Scientist: The target is the sulfur carrier subunit of bacterial molybdopterin synthase: MFNVTVEYFASLREQSGVDQEQVQVRARNYLELYRELQSKHGFDLDAAHVQVAVNDEFTLMSHPVQEGVRVVFIPPIAGG

The starting binder is this nanobody: QVQLQESGGGLVQAGGSLRLSCAASGREYEIAMMGWFRQAPGKEREFVAAVDFDDGGLYNADSVKGRFTISRDNAKNTVSLQMNSLKPEDTAVYYCAALTEEDGGDSNYNYWGQGTQVTVSS

Computed backbone of the complex, before any changes:
Amino acid sequence: MFNVTVEYFASLREQSGVDQEQVQVRARNYLELYRELQSKHGFDLDAAHVQVAVNDEFTLMSHPVQEGVRVVFIPPIAGG
Amino acid sequence: QVQLQESGGGLVQAGGSLRLSCAASGREYEIAMMGWFRQAPGKEREFVAAVDFDDGGLYNADSVKGRFTISRDNAKNTVSLQMNSLKPEDTAVYYCAALTEEDGGDSNYNYWGQGTQVTVSS
């Protein structure tokens, strides 16, 4: 179990209804973390189109989750 | 090794514009993500904008939506950040950042520029 803070932008912020939240999760990497939160909030975006930054660094979705990190899931900007 | 070189910072009046540029040298074809973070005095560093080098996707923080535009130059490993309608709140050191991945491996690395000061006066 990891305690992490997750911050949302754009459509993810709209669909979750929050700017950020603290969660306890069993996810082993950020892909699994996204999919868990996707199920919780009903996010429309597939994980393949979402980027992640962890503790203010660009991070691969396959990277292991660590205790106490701040995670930012970033949806793409669609032109128009 | 990848080295990031920033340019374009400076002092500008509120409502003005600046264009930041960041050029990566070294292993250009291994860049996965490239973009900008910023850190204002007394605040934590925050994400600003990014380009996904695999599919060309563009990403912005909510705080700069509609005002800042990130772009990638003509298949080069250079990104530019056009900053319009600048506000005093945009005053910060802007850091170019890149995430690379090794061909066929699990290795990935983060690279940072030295930062360029943007100051927006009222």
């Amino acid at each position: 179990m990891f305690n992490v803070t997750v911050e949302y932008f754009a459509s993810l912020r709209e669909q979750s209804g929050v700017d950020q939240e603290q969660v306890q999760v069993r996810a082993r990497n950020y892909l699994e973390l996204y999919r868990e939160l996707q199920s919780k909030h009903g996010f429309d975006l597939d994980a393949a189109h979402v980027q992640v930054a962890v503790n203010d660094e660009f991070t691969l979705m396959s990277h292991p989750v660590q205790e106490g990190v701040r995670v930012v899931f970033i949806p793409p900007i669609a032109g128009g | 090794q990848v080295q990031l070189q920033e340019s374009g910072g400076g002092l500008v009046q509120a409502g003005g514009s600046l264009r930041l540029s960041c050029a990566a040298s070294g292993r250009e074809y291994e860049i996965a993500m490239m973009g900008w973070f910023r850190q204002a005095p007394g605040k934590e560093r925050e994400f600003v904008a990014a380009v996904d080098f695999d599919d060309g996707g563009l990403y912005n923080a909510d705080s700069v939506k509609g005002r800042f535009t990130i772009s990638r130059d003509n298949a080069k490993n250079t990104v530019s950040l056009q900053m319009n309608s600048l506000k005093p709140e945009d005053t910060a050191v802007y850091y170019c950042a890149a995430l690379t991945e090794e061909d066929g491996g699990d290795s990935n690395y983060n690279y940072w520029g030295q930062g360029t000061q943007v100051t927006v006066s009222s």

How does it sit on the target?

Colleague: Every structure and binding outcome here is computed, not measured. Numbering is sequential along each chain, without an antibody scheme. Target F58 lies among binder M33, F37, F47, A50, A97 and L99. In CDR2, binder L58 and Y59 meet the target's I74 to I77 stretch. The framework also contributes salt bridges, from binder E44 to target R70 and from binder D62 to target R13. Each variant is compared with the best design so far, the parent sequence.

Scientist: How does a variant with G35W and Y59H fare against the target?

Colleague: It is predicted to fare far worse, with no reliable placement. In the parent sequence, binder Y59 hydrogen-bonds to target Q51 and the H49 backbone, and rests against Q51, I74, P75 and P76. Histidine may not span that site, while tryptophan in CDR1 may crowd target F58, which G35 only grazes.

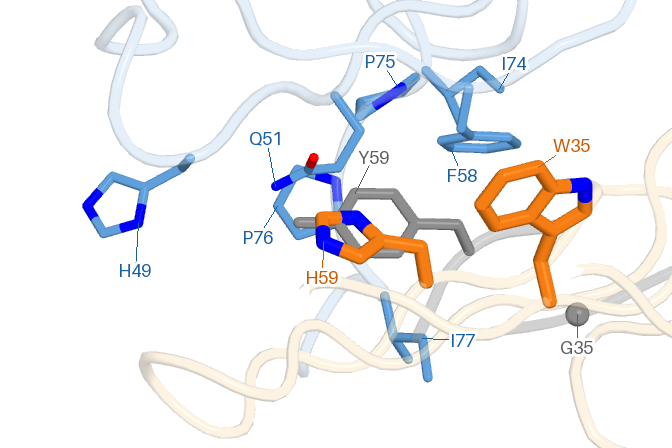
Y59H and G35W near target Q51, F58 and I74 to I77, with old side chains gray, new ones orange and target residues blue. These views use one predicted model apiece and draw its polar contacts as dashes; the description keeps to bonds found in a majority of the models.

Scientist: Could M34V with Y59W cost the binder some of its grip?

Colleague: Yes, the predicted grip loosens greatly, and no dependable pose emerges. Binder M34 in CDR1 hardly meets target F58, so I suspect tryptophan is too bulky for the tyrosine's site, though either swap could contribute.

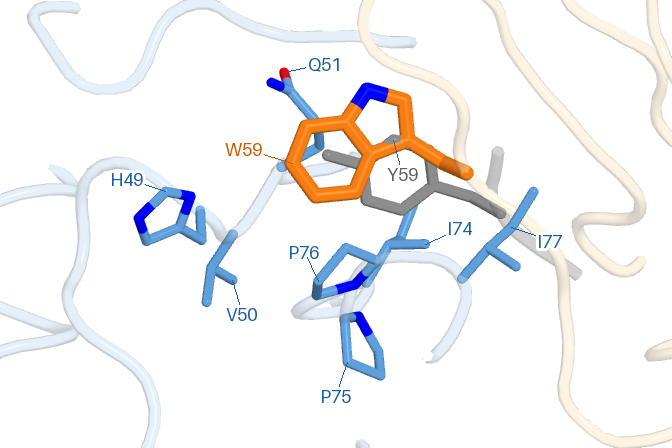
Y59W beside target H49, Q51 and I74 to I77.

Scientist: What would you anticipate from A50E with Y59V?

Colleague: A steep decline in predicted binding, without a convincing pose. Binder A50 in CDR2 lies against target F58, so glutamate may bury a charge beside that ring. Valine also cannot supply the tyrosine's side-chain hydrogen bonds.

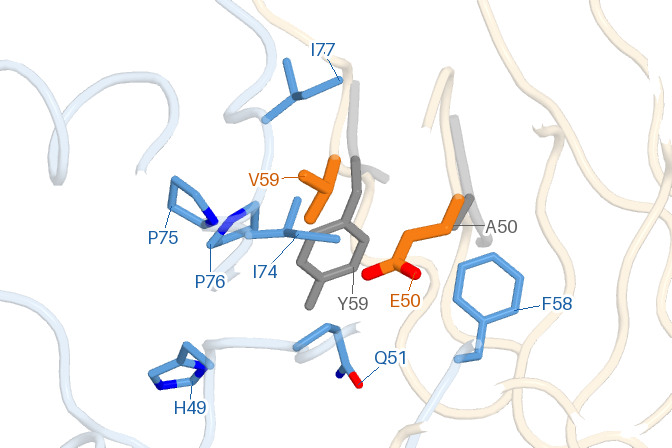
Y59V and A50E laid onto the parent's pose, near target Q51, F58 and I74.

Scientist: If L58I and Y59D were the only differences, would binding remain the same?

Colleague: No, it is predicted to fall sharply, leaving the placement uncertain. Isoleucine keeps a hydrophobic side chain where binder L58 meets target I77. Aspartate is the more drastic change, probably too short and charged to cover target I74, P75 and P76.

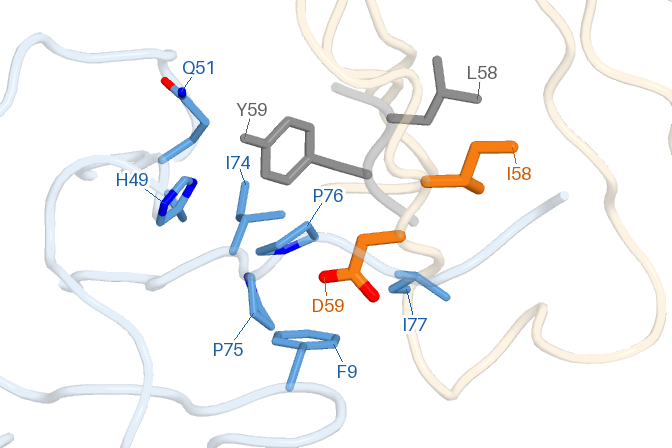
Y59D and L58I with target Q51 and I74 to I77.

Scientist: Is D52E with E101T an upgrade?

Colleague: No, it is a predicted sideways move, so the parent sequence stays. Binder D52 in CDR2 hydrogen-bonds to target Q51, whereas the longer glutamate only brushes it. Position 101 in CDR3 skims target L60 either way. That hydrogen bond appears dispensable.

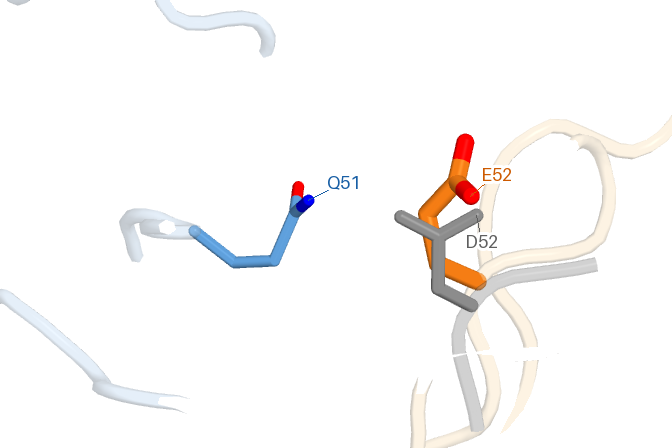
D52E beside target Q51.

Scientist: How does the D52N and L58I variant fare?

Colleague: It fares worse in the prediction. Binder N52 loses the hydrogen bond to target Q51, and binder W112 no longer rests on target D56. I58 keeps both the packing and the backbone hydrogen bond with target I77. These contacts don't settle which swap hurts.

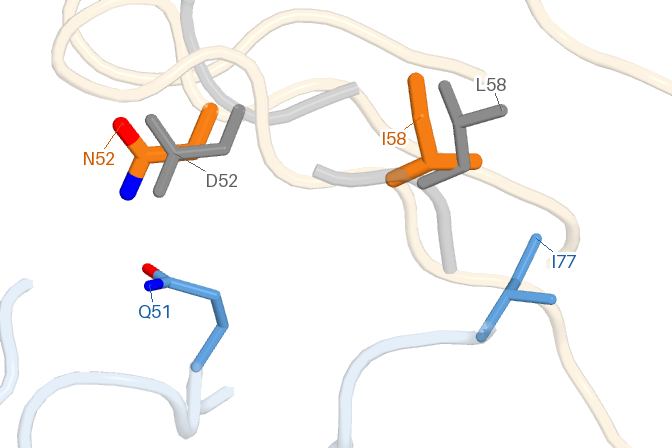
L58I and D52N with target I77 and Q51.

Scientist: Could M33I with E101R loosen the grip?

Colleague: No, the modelled grip tightens, and this becomes the parent sequence. Binder I33 in CDR1 meets target Q51 and F58 as methionine does, R101 still only skims target L60, and binder W112 loses its contact with target D56. A less flexible hydrophobic side chain or the charge reversal might help, but the contacts show no clear gain.

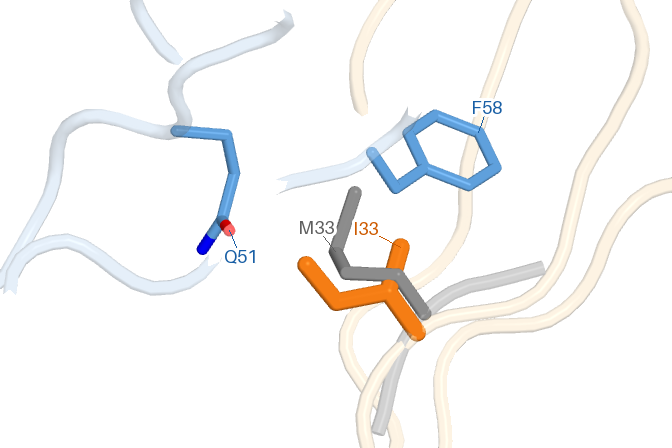
M33I beside target Q51 and F58.

Scientist: What outcome would you anticipate for A50E with Y59F?

Colleague: A large predicted decline, with no trustworthy pose. Phenylalanine keeps the ring but lacks the hydroxyl that can bond to target H49 and Q51. That doesn't prove the hydroxyl essential, since glutamate beside target F58 could be enough to explain the loss.

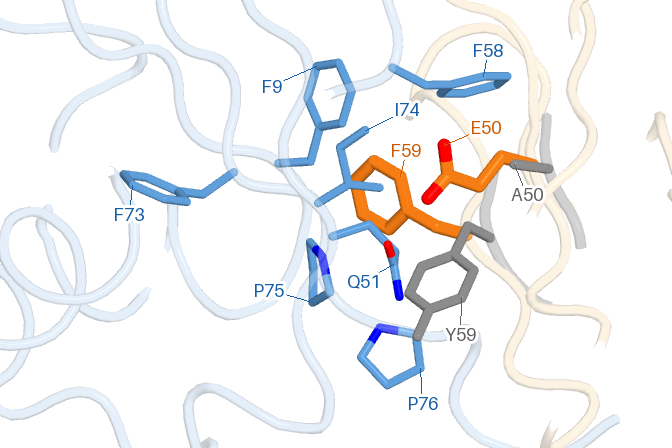
Y59F and A50E laid onto the parent's pose, near target Q51, F58 and I74.

Scientist: With only D52S and N108P changed, would binding stay the same?

Colleague: No, it is predicted to increase, and both swaps carry forward. Binder S52 gives up the hydrogen bond to target Q51, while P108 in CDR3 lies against target L60 just as asparagine does. Proline may steady the loop, though its effect isn't separated from serine's.

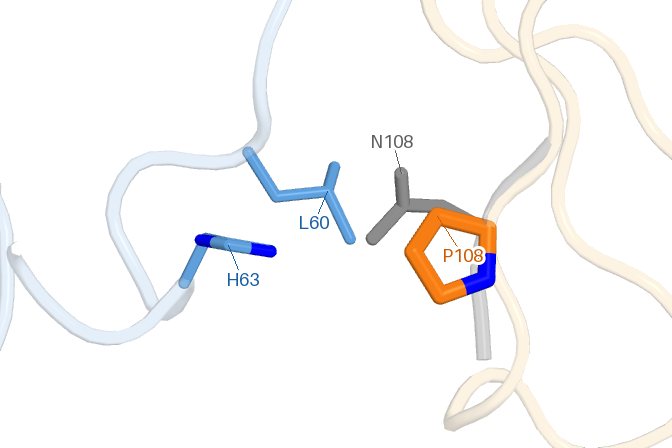
N108P near target L60 and H63.

Scientist: Is L58D with G105S an upgrade over that parent sequence?

Colleague: No, it is a major predicted downgrade, and the binder finds no reliable position. Binder G105 in CDR3 has no lasting target contact, whereas L58 leans on target I77. Aspartate is probably a poor partner for that hydrophobic side chain.

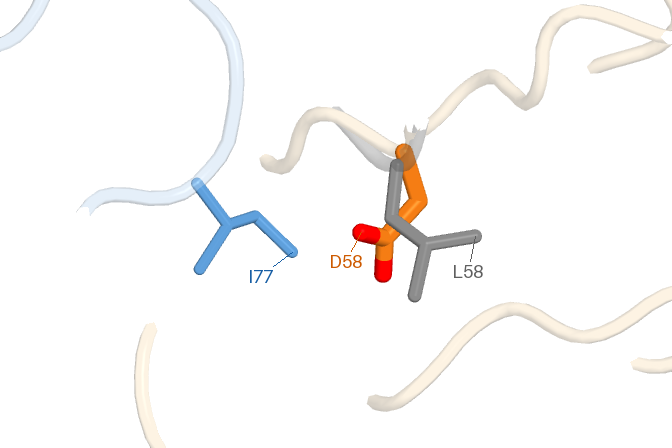
L58D laid onto the parent's pose, beside target I77.

Scientist: How does L58W with A97M fare?

Colleague: Far worse by prediction, with the pose unresolved. Both swaps add bulk where the binder already touches the target, position 58 at target I77 and CDR3 position 97 at target F58. Either could overfill its space.

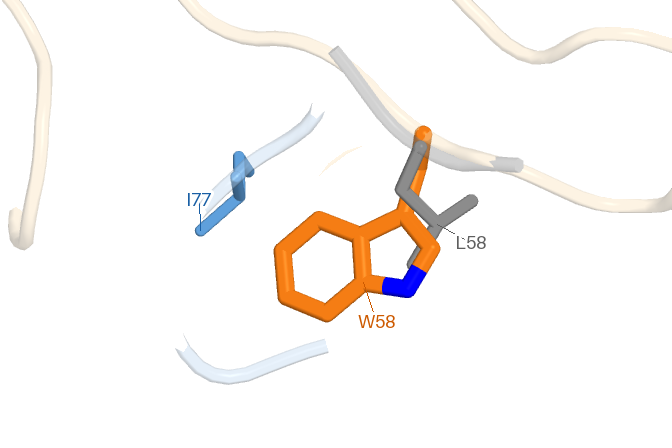
L58W beside target I77.

Scientist: Could L58R with Y59L cost some grip?

Colleague: Yes, much of the predicted grip goes, along with any dependable placement. Arginine brings a charge toward target I77, and leucine lacks the ring and hydroxyl of binder Y59. Together they may undo CDR2's hold on target I74 to I77.

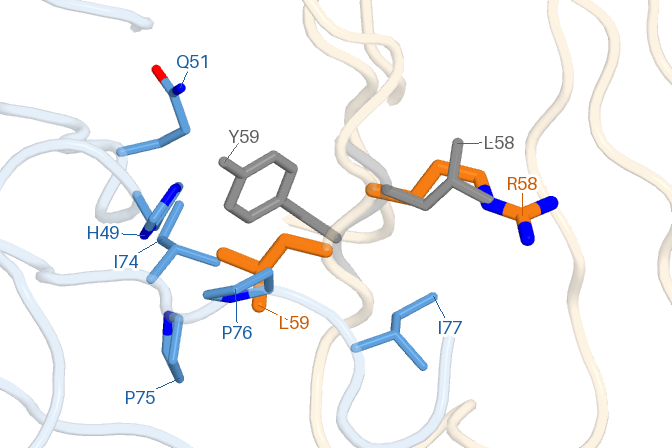
Y59L and L58R laid onto the parent's pose, near target H49, Q51 and I74 to I77.

Scientist: What would you expect from G35S with N110Y?

Colleague: A severe decline in computed binding, and no credible pose. Binder N110 in CDR3 rests on target E57 and hydrogen-bonds to the F58 backbone. Tyrosine probably cannot reproduce that short polar link, and even serine at binder position 35 might crowd target F58.

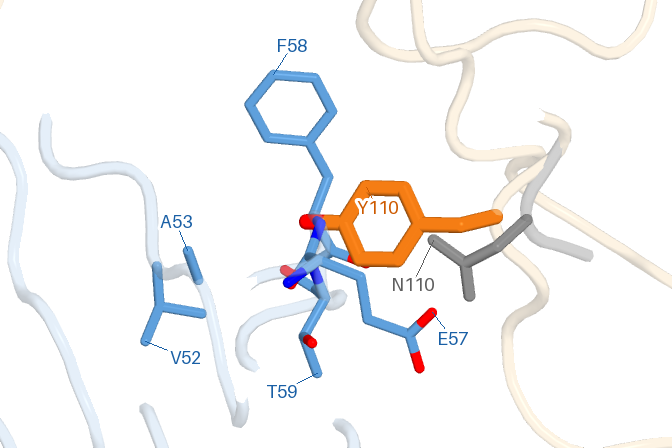
N110Y laid onto the parent's pose, near target E57, F58 and T59.

Scientist: If I33L and D54P were the only differences, would binding be unchanged?

Colleague: No, predicted binding increases, making this the parent sequence. Binder L33 keeps the contacts with target Q51 and F58, and CDR2 position 54 has no steady contact before or after. Elsewhere, binder Y109 settles against target L60 and H63 as P108 leaves L60. The benefit may come indirectly from that CDR3 shift, but neither swap can be singled out.

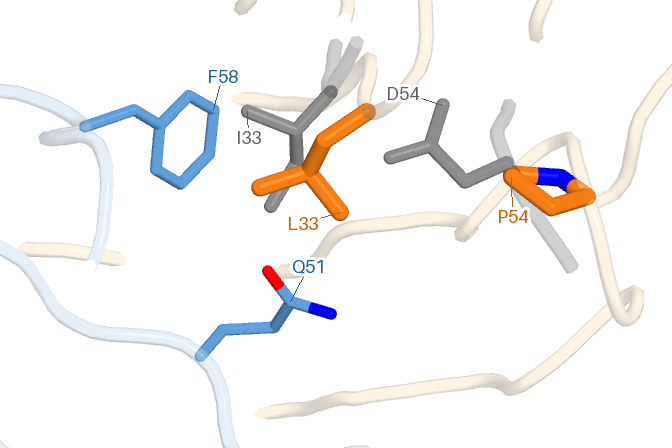
I33L and D54P with target Q51 and F58.

Scientist: Is A97V with L99Y an upgrade?

Colleague: No, it is a large predicted downgrade. Both CDR3 positions still touch target F58, and Y99 keeps target T59 while trading packing on L60 for a hydrogen bond to its backbone. Binder A50 loses target F58, and Y109 loses target L60 and H63. Binder E44, P108 and N110 gain packing on target R70, L60 and E57 respectively, but the extra bulk seems to disturb a better fit.

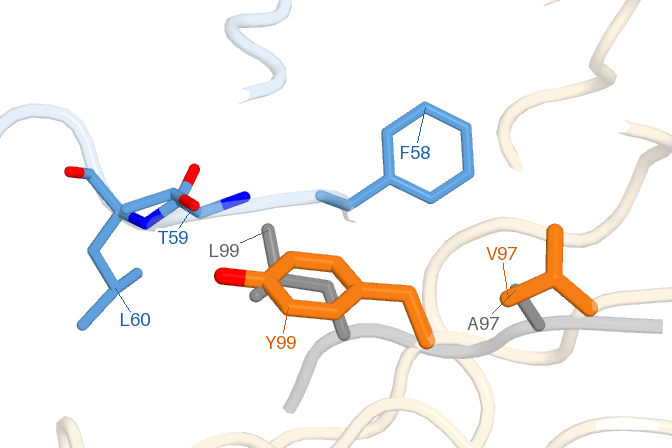
L99Y and A97V with target F58, T59 and L60.

Scientist: How does the G35E and Y109N variant compare?

Colleague: It is predicted to fare far worse, lacking a reliable pose. Binder Y109 covers target L60 and H63 and hydrogen-bonds to H63, which asparagine is probably too small to match. Glutamate may also force charge and bulk toward target F58.

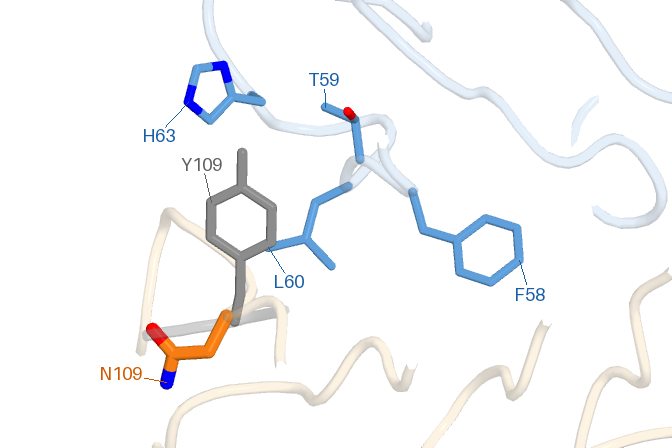
Y109N laid onto the parent's pose, near target L60 and H63.

Scientist: Could L33F with A98L weaken the grip?

Colleague: Yes, the modelled grip loosens a great deal. Binder F33 still meets target Q51 and F58, while L98 in CDR3 loses alanine's faint touch on F58. Binder Y109 again comes off target L60 and H63, as P108 and N110 pick up target L60 and E57 respectively. Larger side chains may be displacing CDR3.

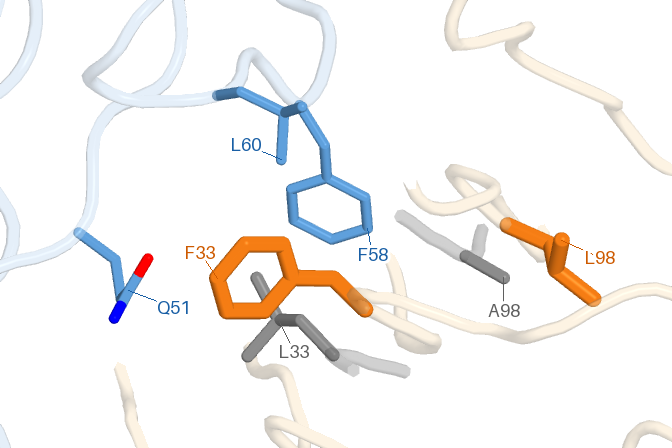
L33F and A98L with target Q51, F58 and L60.

Scientist: What would you anticipate from L99G with E102G?

Colleague: A sharp predicted decline, with no convincing placement. In CDR3, binder L99 lies across target F58, T59 and L60, and E102 hydrogen-bonds to target S62. Glycines remove both side chains and probably make the loop floppier.

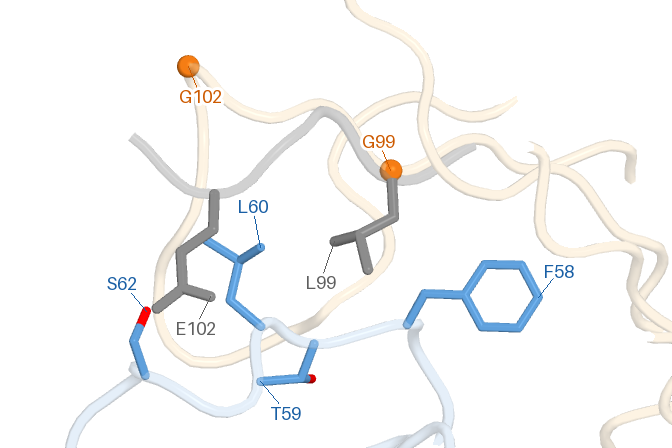
L99G and E102G laid onto the parent's pose, near target F58, T59, L60 and S62.

Scientist: Which design comes out best overall?

Colleague: The one carrying M33L, D52S, D54P, E101R and N108P relative to the start. It is predicted to bind far better than the starting design, with a confidently modelled interface: QVQLQESGGGLVQAGGSLRLSCAASGREYEIALMGWFRQAPGKEREFVAAVSFPDGGLYNADSVKGRFTISRDNAKNTVSLQMNSLKPEDTAVYYCAALTREDGGDSPYNYWGQGTQVTVSS

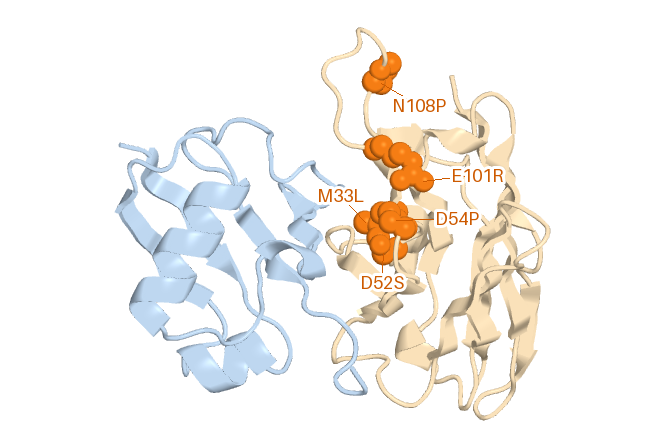
The final complex, with the target pale blue, the binder pale orange and side chains that differ from the start as orange spheres.

Scientist: What does this target want from a binder?

Colleague: The predictions favor a snug hydrophobic surround for target F58: aromatic binder F37 and F47, medium-sized L33 and L99, and small A50 and A97, with glycine kept at 35. They favor binder L58 against target I77, and Y59 offering both a ring for target I74 to P76 and hydrogen bonds to H49 and Q51. Every variant replacing Y59 is predicted to be far worse, though each carries another swap too.

In CDR3, the favored design sets aromatic Y109 on target L60 and H63, with polar E102 and N110 bonding to target S62 and the F58 backbone. It keeps acidic binder E44 and D62 opposite target R70 and R13, accepts prolines at binder 54 and 108, and does without the hydrogen bond from position 52. As far as paired swaps can show, the predictions argue against adding bulk or charge around target F58, putting charged or oversized residues at binder 58, and stripping away CDR3's contacting side chains.